Replacements in an antibody Fv against an EF-hand domain-containing protein

The target was an EF-hand domain-containing protein, or one domain of it: MNKMYNLYNSNKEPVVVVSRNIDGQYHIKGLDNTQLAHINRTTDDIEEFKSTFNLLSFEELGQIDLTELLDF

The starting Fv, with each chain numbered sequentially: VH: QVQLQESGPGLVKPSETLSLTCTVSGFSITNNFNHWVRQAPGKGLEWLGVILYNGGTIYNTPFTSRLTISVDTSKNQFSLKLSSVTAADTAVYYCARGGPWLMEHWGQGTLVTVSS VL: EIVLTQSPDFQSVTPKEKVTITCRASQSVGSFLHWYQQKPDQSPKLLIKHADQPASGIPSRFSGSGSGTDFTLTINSLEAEDAATYYCQQSRSETATFGQGTKLEIK

A model of the two together, with the target as the first chain:
């Protein structure tokens, strides 16, 4: 029951934390020592944010790892 | 200047619920992440979970069915409830705050003993 | 699940010597590895964040290095007050995981 989760960049590094309010809004906070450290915003459309910054969830990182196993 | 103080019963019976509160002074809890960490006697540190001011939480995997962390921003407090405790839950419990995964400020800790 | 394994578990050390403690992650954590110091009967204290960045107020004799899976905490010119247990902690996953700890005692 996690109401809060990380989003990861293409280097598989966490860059923001997202928390979801009961109203369906998302609060997005950038992680220190990342290129997105300045981010502190709320959005109704987390998928648009993910697309804009090319971000993935931790579970989506796992799926990419499987698809990147080229010699298997 | 930032101070965290754990409070709650020091003794809890097996199968009951352990309940602790952390009171933060010197800073508002709305701008930081609020953590619980425990340490069984003579053992290492074990992260339990984290809460943001809006109620967003992440719990360590072994505790997801038993642990509830909550926040009361009007009192500048956050709390821990751990249900169905056993002797294995005997530990010093620390509250801490800082970044999402960095515990920059720690309380002094409070020992909770689970015993009949 | 990311497991952190520290070495050694225990070390008896002489003042003024250089001490190294290692932390090995079961999978890459990038630079998202932190070190804490816990003196006897005290709360933990953040020492090094993000592998190599000292926390505020930490003496310059403490330094960190590494990335990926292998990390080192170094204490140059050990002082008696450095007798403590040291923990590494990763922040790459959605759970914070601590190593088992390394206890330093002064001879």
């Amino acid at each position: 029951m996690n109401k809060m989760y990380n989003l990861y960049n293409s280097n598989k590094e966490p860059v923001v934390v997202v928390s979801r309010n009961i109203d369906g809004q998302y609060h997005i906070k950038g992680l220190d020592n990342t290129q997105l450290a300045h981010i502190n915003r709320t959005t109704d459309d987390i998928e648009e944010f993910k697309s804009t910054f090319n971000l993935l969830s931790f579970e989506e990182l796992g799926q990419i790892d499987l698809t990147e196993l080229l010699d298997f | 200047q930032v101070q965290l103080q754990e409070s709650g019963p020091g003794l809890v019976k097996p199968s009951e619920t352990l309940s602790l509160t952390c009171t933060v002074s010197g800073f508002s809890i709305t701008n930081n992440f609020n953590h619980w960490v425990r340490q069984a006697p003579g053992k290492g540190l074990e992260w339990l979970g984290v809460i943001l001011y809006n109620g967003g939480t992440i719990y360590n995997t072994p505790f997801t069915s038993r642990l509830t962390i909550s926040v009361d921003t009007s009192k500048n407090q956050f709390s821990l409830k751990l249900s169905s405790v056993t002797a294995a839950d005997t530990a010093v419990y620390y509250c801490a705050r800082g970044g999402p995964w960095l515990m920059e400020h720690w309380g002094q800790g409070t020992l909770v003993t689970v015993s009949s | 699940e990311i497991v952190l394994t520290q070495s050694p578990d225990f070390q008896s050390v002489t003042p003024k010597e250089k001490v190294t403690i290692t932390c090995r992650a079961s999978q890459s954590v990038g630079s998202f590895l932190h070190w804490y110091q816990q003196k006897p009967d005290q709360s933990p204290k953040l020492l090094i964040k993000h592998a190599d960045q000292p926390a505020s107020g930490i003496p310059s004799r403490f330094s960190g290095s590494g990335s990926g899976t292998d990390f080192t905490l170094t204490i140059n010119s050990l002082e008696a007050e450095d007798a403590a247990t040291y923990y590494c902690q990763q922040s790459r996953s959605e759970t914070a995981t601590f190593g088992q700890g390394t206890k330093l005692e002064i001879k």

Every structure and outcome here reflects a computed prediction of the interface rather than a laboratory measurement.

The first step made heavy-chain G56V and I58N in the starting template, and the predicted effect was neutral. In CDR-H2, Val56 rested against the target's Lys3, Met4 and Ser19, which glycine had only grazed, and Asn58 added a hydrogen bond to the Met4 backbone. However, heavy-chain Leu52 lost Met4 and heavy-chain Asn54 lost its bond to Ser19, perhaps cancelling the gains. The template was unchanged.

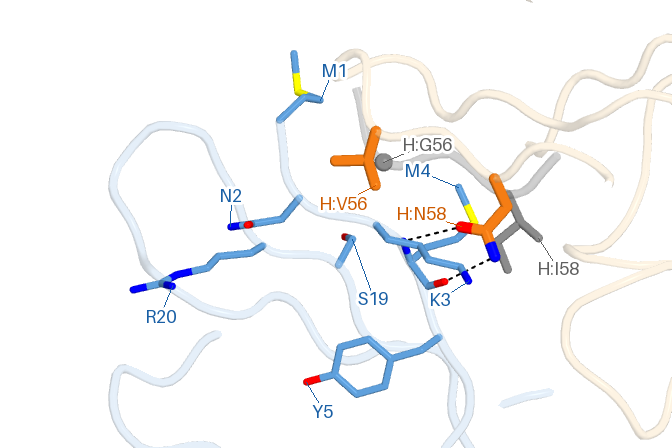
Heavy-chain G56V and I58N near target Lys3, Met4 and Ser19, with old side chains gray, new ones orange and target residues blue. The close-ups each come from a single predicted structure, whose polar contacts are dashed; the text goes by what most predictions agree on, which may be fewer bonds.

Step two, light-chain F32N, was expected to hurt and was dropped. The CDR-L1 phenylalanine had lain against the target's Glu13 and Pro14, and the variant could not be placed reliably. A small amide probably covered the proline less well than an aromatic ring.

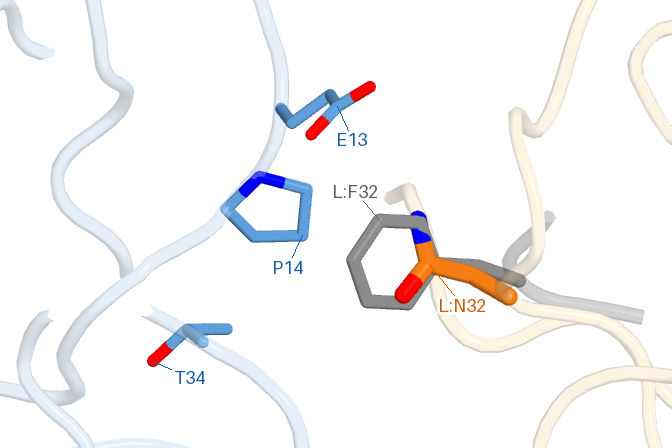
Light-chain F32N beside target Glu13 and Pro14.

Step three combined heavy-chain W101L with light-chain S93M and E94S, and the predicted effect was negative. Trp101 had contacted the target's Asn6, Ser93 had brushed Asn6 and Tyr8, and Glu94 had touched Tyr5 and Asn6 while hydrogen-bonding to the latter's backbone. The variant's position was uncertain, and no single replacement could be blamed. None was kept.

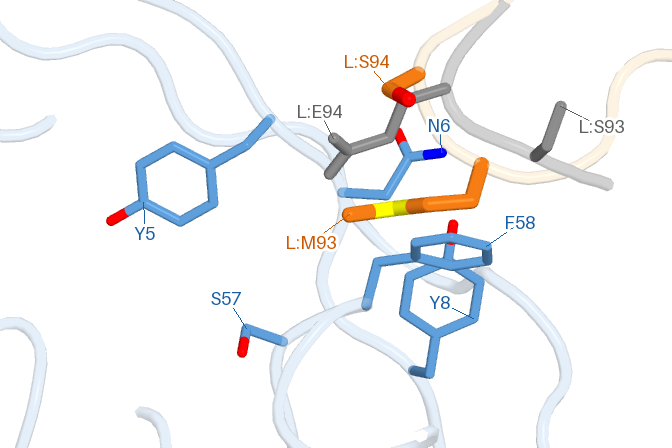
Light-chain E94S and S93M, laid onto the template's pose, near target Tyr5, Asn6 and Tyr8.

Step four, heavy-chain N54E and G56V, was expected to give a weaker binder, so the template stayed. Asn54 had hydrogen-bonded to the target's Ser19 and Asn21, while Gly56 had made little contact. Glutamate is longer, charged and lacks the amide's hydrogen-bond donor, which may have mattered, but there was no dependable pose to confirm it.

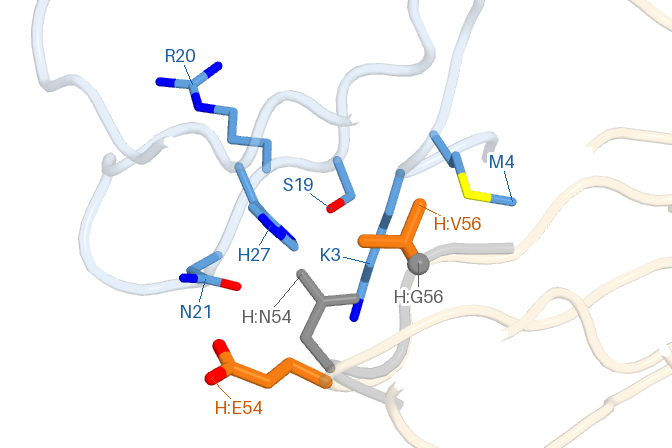
Heavy-chain N54E and G56V, laid onto the template's pose, near target Met4, Ser19 and Asn21.

Step five made heavy-chain W101L alone, which was expected to hurt. The CDR-H3 tryptophan had rested on the target's Asn6, whereas the leucine variant found no convincing placement. Leucine presumably could not supply the broad, flat surface of the indole, and tryptophan was retained.

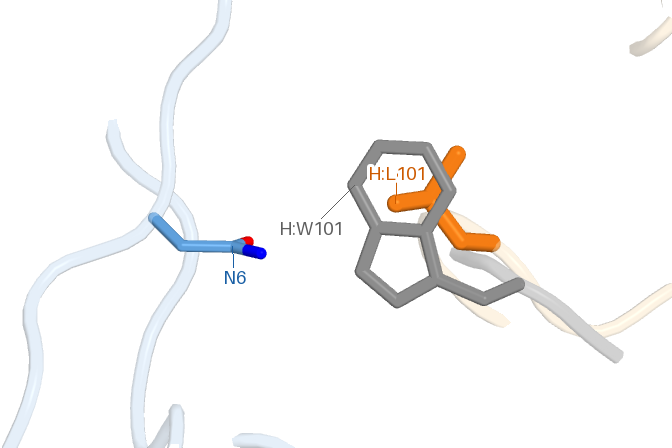
Heavy-chain W101L next to target Asn6.

Step six joined heavy-chain I58N to light-chain F32N and R92Y, and the predicted effect was strongly positive. In CDR-L3, Tyr92 preserved arginine's hydrogen bonds to the target's Tyr8 and Lys12, added a backbone bond to Asn6, and nestled against Tyr8, Pro14 and Phe58. Such a cluster of rings suits an aromatic side chain. Light-chain Asn32 still touched Pro14. Heavy-chain Asn58 kept isoleucine's contact with target Met4, reached Lys3 and bonded to the Met4 backbone, as did heavy-chain Thr57.

F32N had been unfavorable alone and I58N had been part of a neutral pair, so Tyr92 was the likeliest contributor, although it was not isolated. All three replacements entered the template.

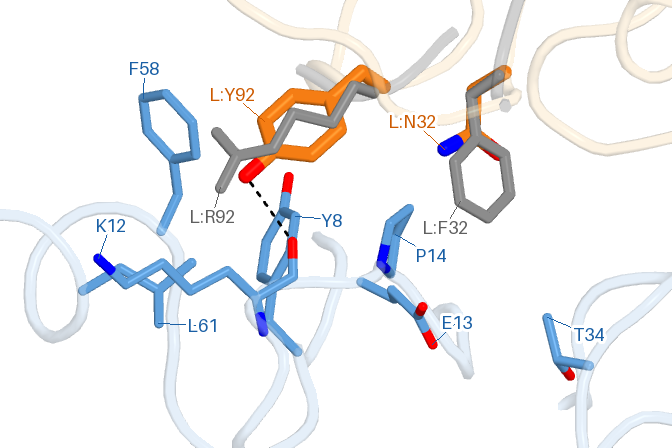
Light-chain R92Y and F32N among target Tyr8, Lys12, Pro14 and Phe58.

Step seven, heavy-chain F33I with light-chain Y92W, was expected to weaken binding. Trp92 held tyrosine's contacts and also reached the target's Leu61. In CDR-H1, however, Phe33 had spanned target Met4, Val17 and Lys29, and isoleucine touched only Lys29. Heavy-chain Asn58 also lost packing, though heavy-chain Tyr53 and Trp101 gained contacts. The losses may have outweighed the gains, and the pair was discarded.

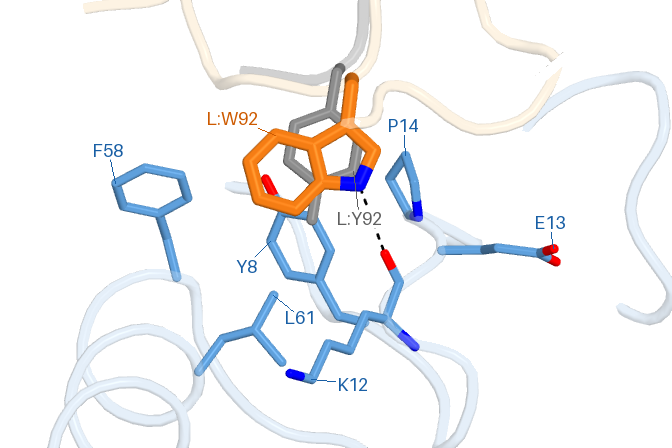
Light-chain Y92W with target Tyr8, Pro14, Phe58 and Leu61.

Step eight paired heavy-chain P100G with light-chain S93H and was expected to help. His93 met the target's Phe58, whereas serine had only skimmed Asn6 and Tyr8. Gly100 largely gave up proline's packing against target Val17 and Leu31, but heavy-chain Phe33, Leu52 and Tyr53 picked up target Leu31, Lys29 and His27, respectively. Either the new ring contact or a more flexible CDR-H3 could have been responsible. Both replacements were carried forward.

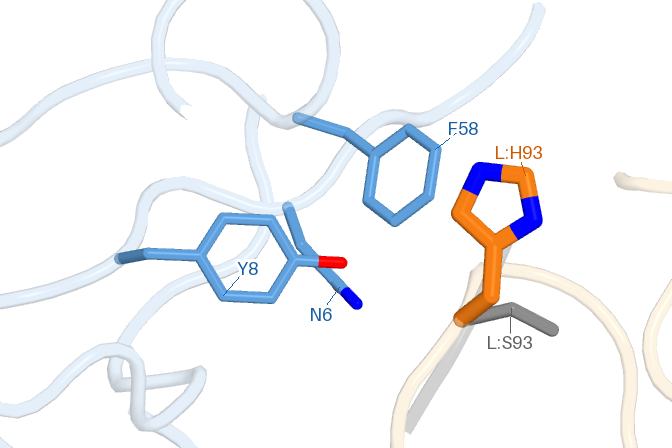
Light-chain S93H near target Asn6, Tyr8 and Phe58.

For step nine, heavy-chain F33I with light-chain H93W, the predicted effect was strongly negative. Trp93 still touched the target's Phe58, but Ile33 kept only target Met4, losing Val17, Lys29 and Leu31. That shrunken footprint was a plausible cause, though the bulkier tryptophan may have contributed. The template stood.

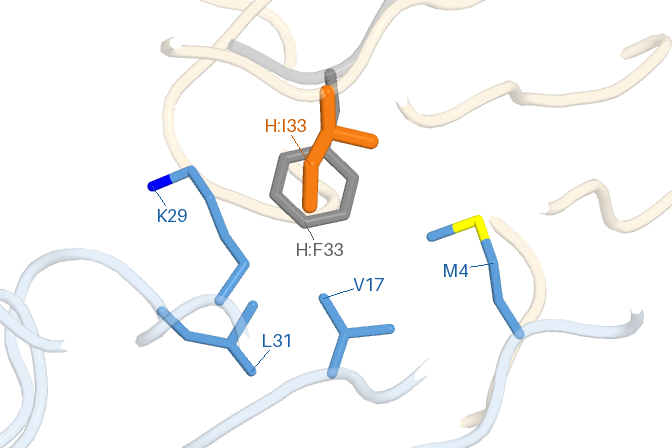
Heavy-chain F33I facing target Met4, Val17, Lys29 and Leu31.

Step ten, heavy-chain F33E and light-chain Y92F, was expected to make little difference and was not adopted. Glu33 lost the ring's packing and merely brushed the target's Leu31 and Asp32, while several CDR-H2 contacts disappeared. Phe92 kept both backbone bonds and its contacts with target Tyr8 and Phe58, trading Pro14 for Lys12 and Leu61. It may have compensated, but the contacts did not clearly explain why glutamate was tolerated.

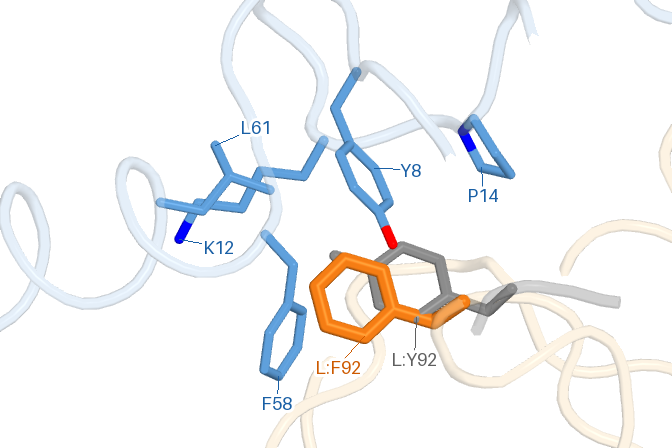
Light-chain Y92F amid target Tyr8, Lys12, Phe58 and Leu61.

Step eleven introduced light-chain G30R, with a neutral predicted effect. Glycine had scarcely reached the target's Glu13. Arginine formed a salt bridge with it, leaned on target Lys12 and bonded to the Asn11 backbone. The cost of ordering and desolvating a long, charged side chain may have offset these gains, and heavy-chain Trp101 also lost target Leu31. Glycine stayed.

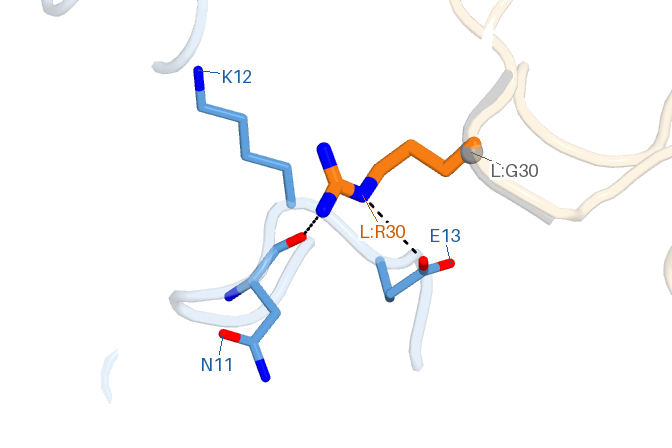
Light-chain G30R beside target Asn11, Lys12 and Glu13.

Step twelve, heavy-chain G56W with light-chain K49T and E94H, was expected to hurt badly. Gly56 had lightly touched the target's Asn2 and Met4, framework Lys49 had grazed target Asn33, and Glu94 had engaged target Tyr5 and Asn6. No trustworthy pose emerged, so crowding by tryptophan and loss of the glutamate's hydrogen bond remained guesses. All three were set aside.

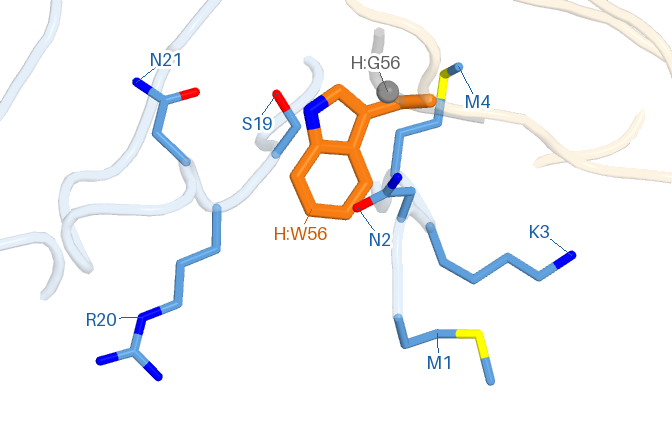
Heavy-chain G56W near target Asn2, Met4 and Ser19.

Step thirteen made heavy-chain F33S, and the variant was expected to be a much weaker binder. Phenylalanine had covered the target's Met4, Val17, Lys29 and Leu31, while serine hardly reached Met4. Heavy-chain Leu52 also lost Lys29, and heavy-chain Gly99 lost a backbone bond with target Asp32. This suggested that the ring supported the surrounding interface in this template, although step ten showed that a design could manage without it. Phe33 remained.

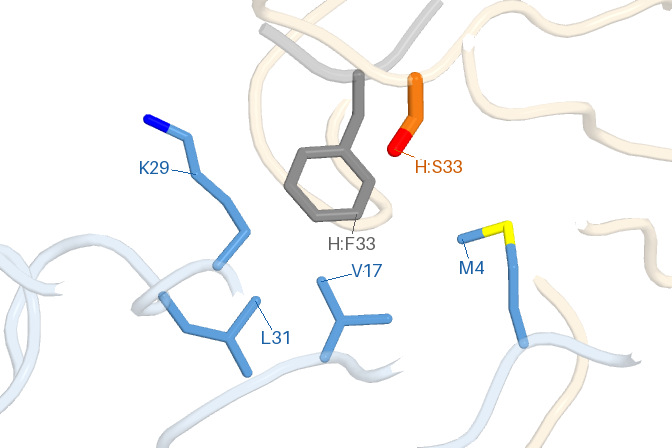
Heavy-chain F33S opposite target Met4, Val17, Lys29 and Leu31.

In step fourteen, light-chain Q27I, N32L and Y92N had a strongly negative predicted effect. Ile27 lost a marginal contact with the target's Phe58, and Leu32 kept target Pro14 but lost asparagine's hydrogen bond to Glu13. Asn92 retained only a backbone bond to target Tyr8. The missing aromatic packing was a likely cause, though the replacements were not separated. The template was left as it was.

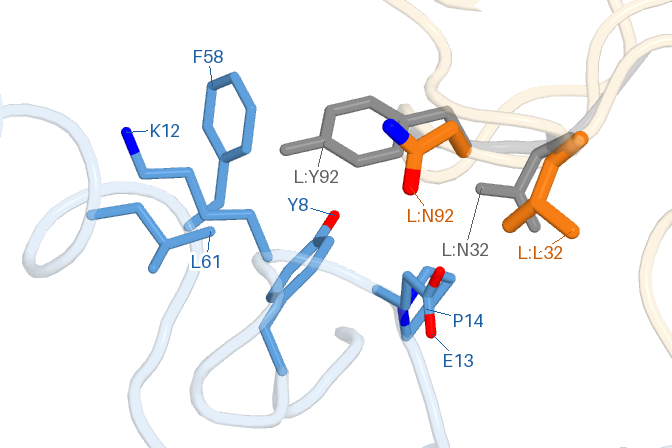
Light-chain Y92N and N32L near target Tyr8, Glu13, Pro14 and Phe58.

Step fifteen, heavy-chain L52F, was expected to give a stronger binder. Leucine had touched the target's Met4 and Lys29, and phenylalanine added His27, probably because its larger ring could bridge all three. Heavy-chain Tyr53 gave up His27 and heavy-chain Phe33 lost target Leu31, while light-chain Gln53 and Tyr92 regained hydrogen bonds to target Asn33 and Lys12. The replacement was kept.

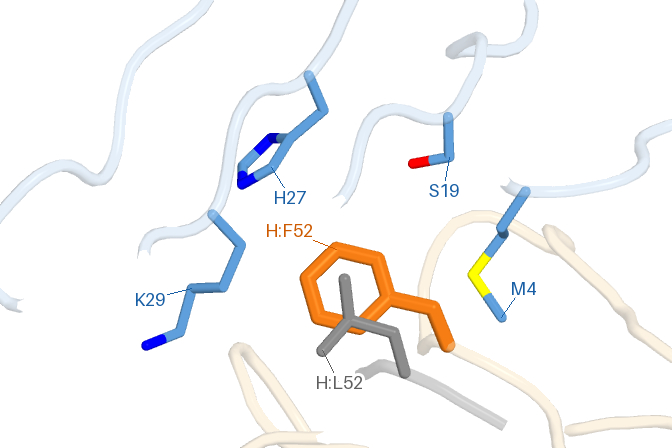
Heavy-chain L52F with target Met4, His27 and Lys29.

The best design carried heavy-chain L52F, I58N and P100G with light-chain F32N, R92Y and S93H. Its interface was confidently modelled, and it was expected to be a much stronger binder than the starting Fv.

Its sequence: VH: QVQLQESGPGLVKPSETLSLTCTVSGFSITNNFNHWVRQAPGKGLEWLGVIFYNGGTNYNTPFTSRLTISVDTSKNQFSLKLSSVTAADTAVYYCARGGGWLMEHWGQGTLVTVSS VL: EIVLTQSPDFQSVTPKEKVTITCRASQSVGSNLHWYQQKPDQSPKLLIKHADQPASGIPSRFSGSGSGTDFTLTINSLEAEDAATYYCQQSYHETATFGQGTKLEIK

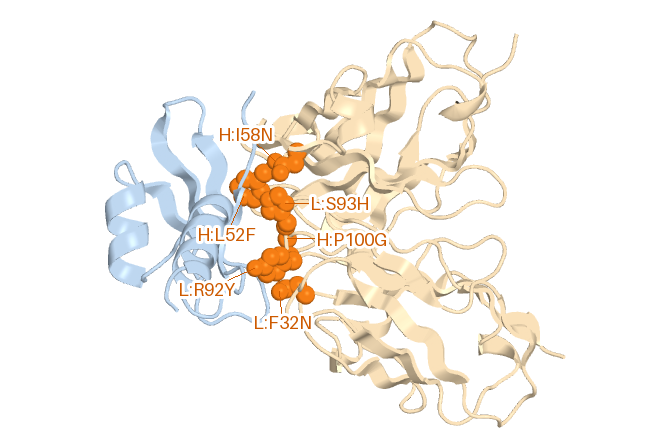
The final complex, with the target pale blue, the binder pale orange and side chains that differ from the start as orange spheres.

The predictions favored aromatic side chains on two patches of this target. Heavy-chain Phe33 and Phe52 covered the target's Met4, Val17, His27 and Lys29, with heavy-chain Trp101 alongside at target Asn6. Light-chain Tyr92 and His93, each introduced with other replacements, covered the target's Tyr8, Pro14 and Phe58. Around these rings, the favored design used polar side chains for hydrogen bonds: heavy-chain Asn54 to target Ser19 and Asn21, heavy-chain Asn58 to the Met4 backbone, and light-chain Glu94 to the Asn6 backbone.

The predictions disfavored serine at heavy-chain 33 and leucine at heavy-chain 101. They also disfavored combinations that put isoleucine at heavy-chain 33 or asparagine at light-chain 92, or that replaced heavy-chain Asn54 or light-chain Glu94. Light-chain Asn32 was favored only in designs with a ring at light-chain 92, and an added salt bridge to the target's Glu13 brought no predicted gain.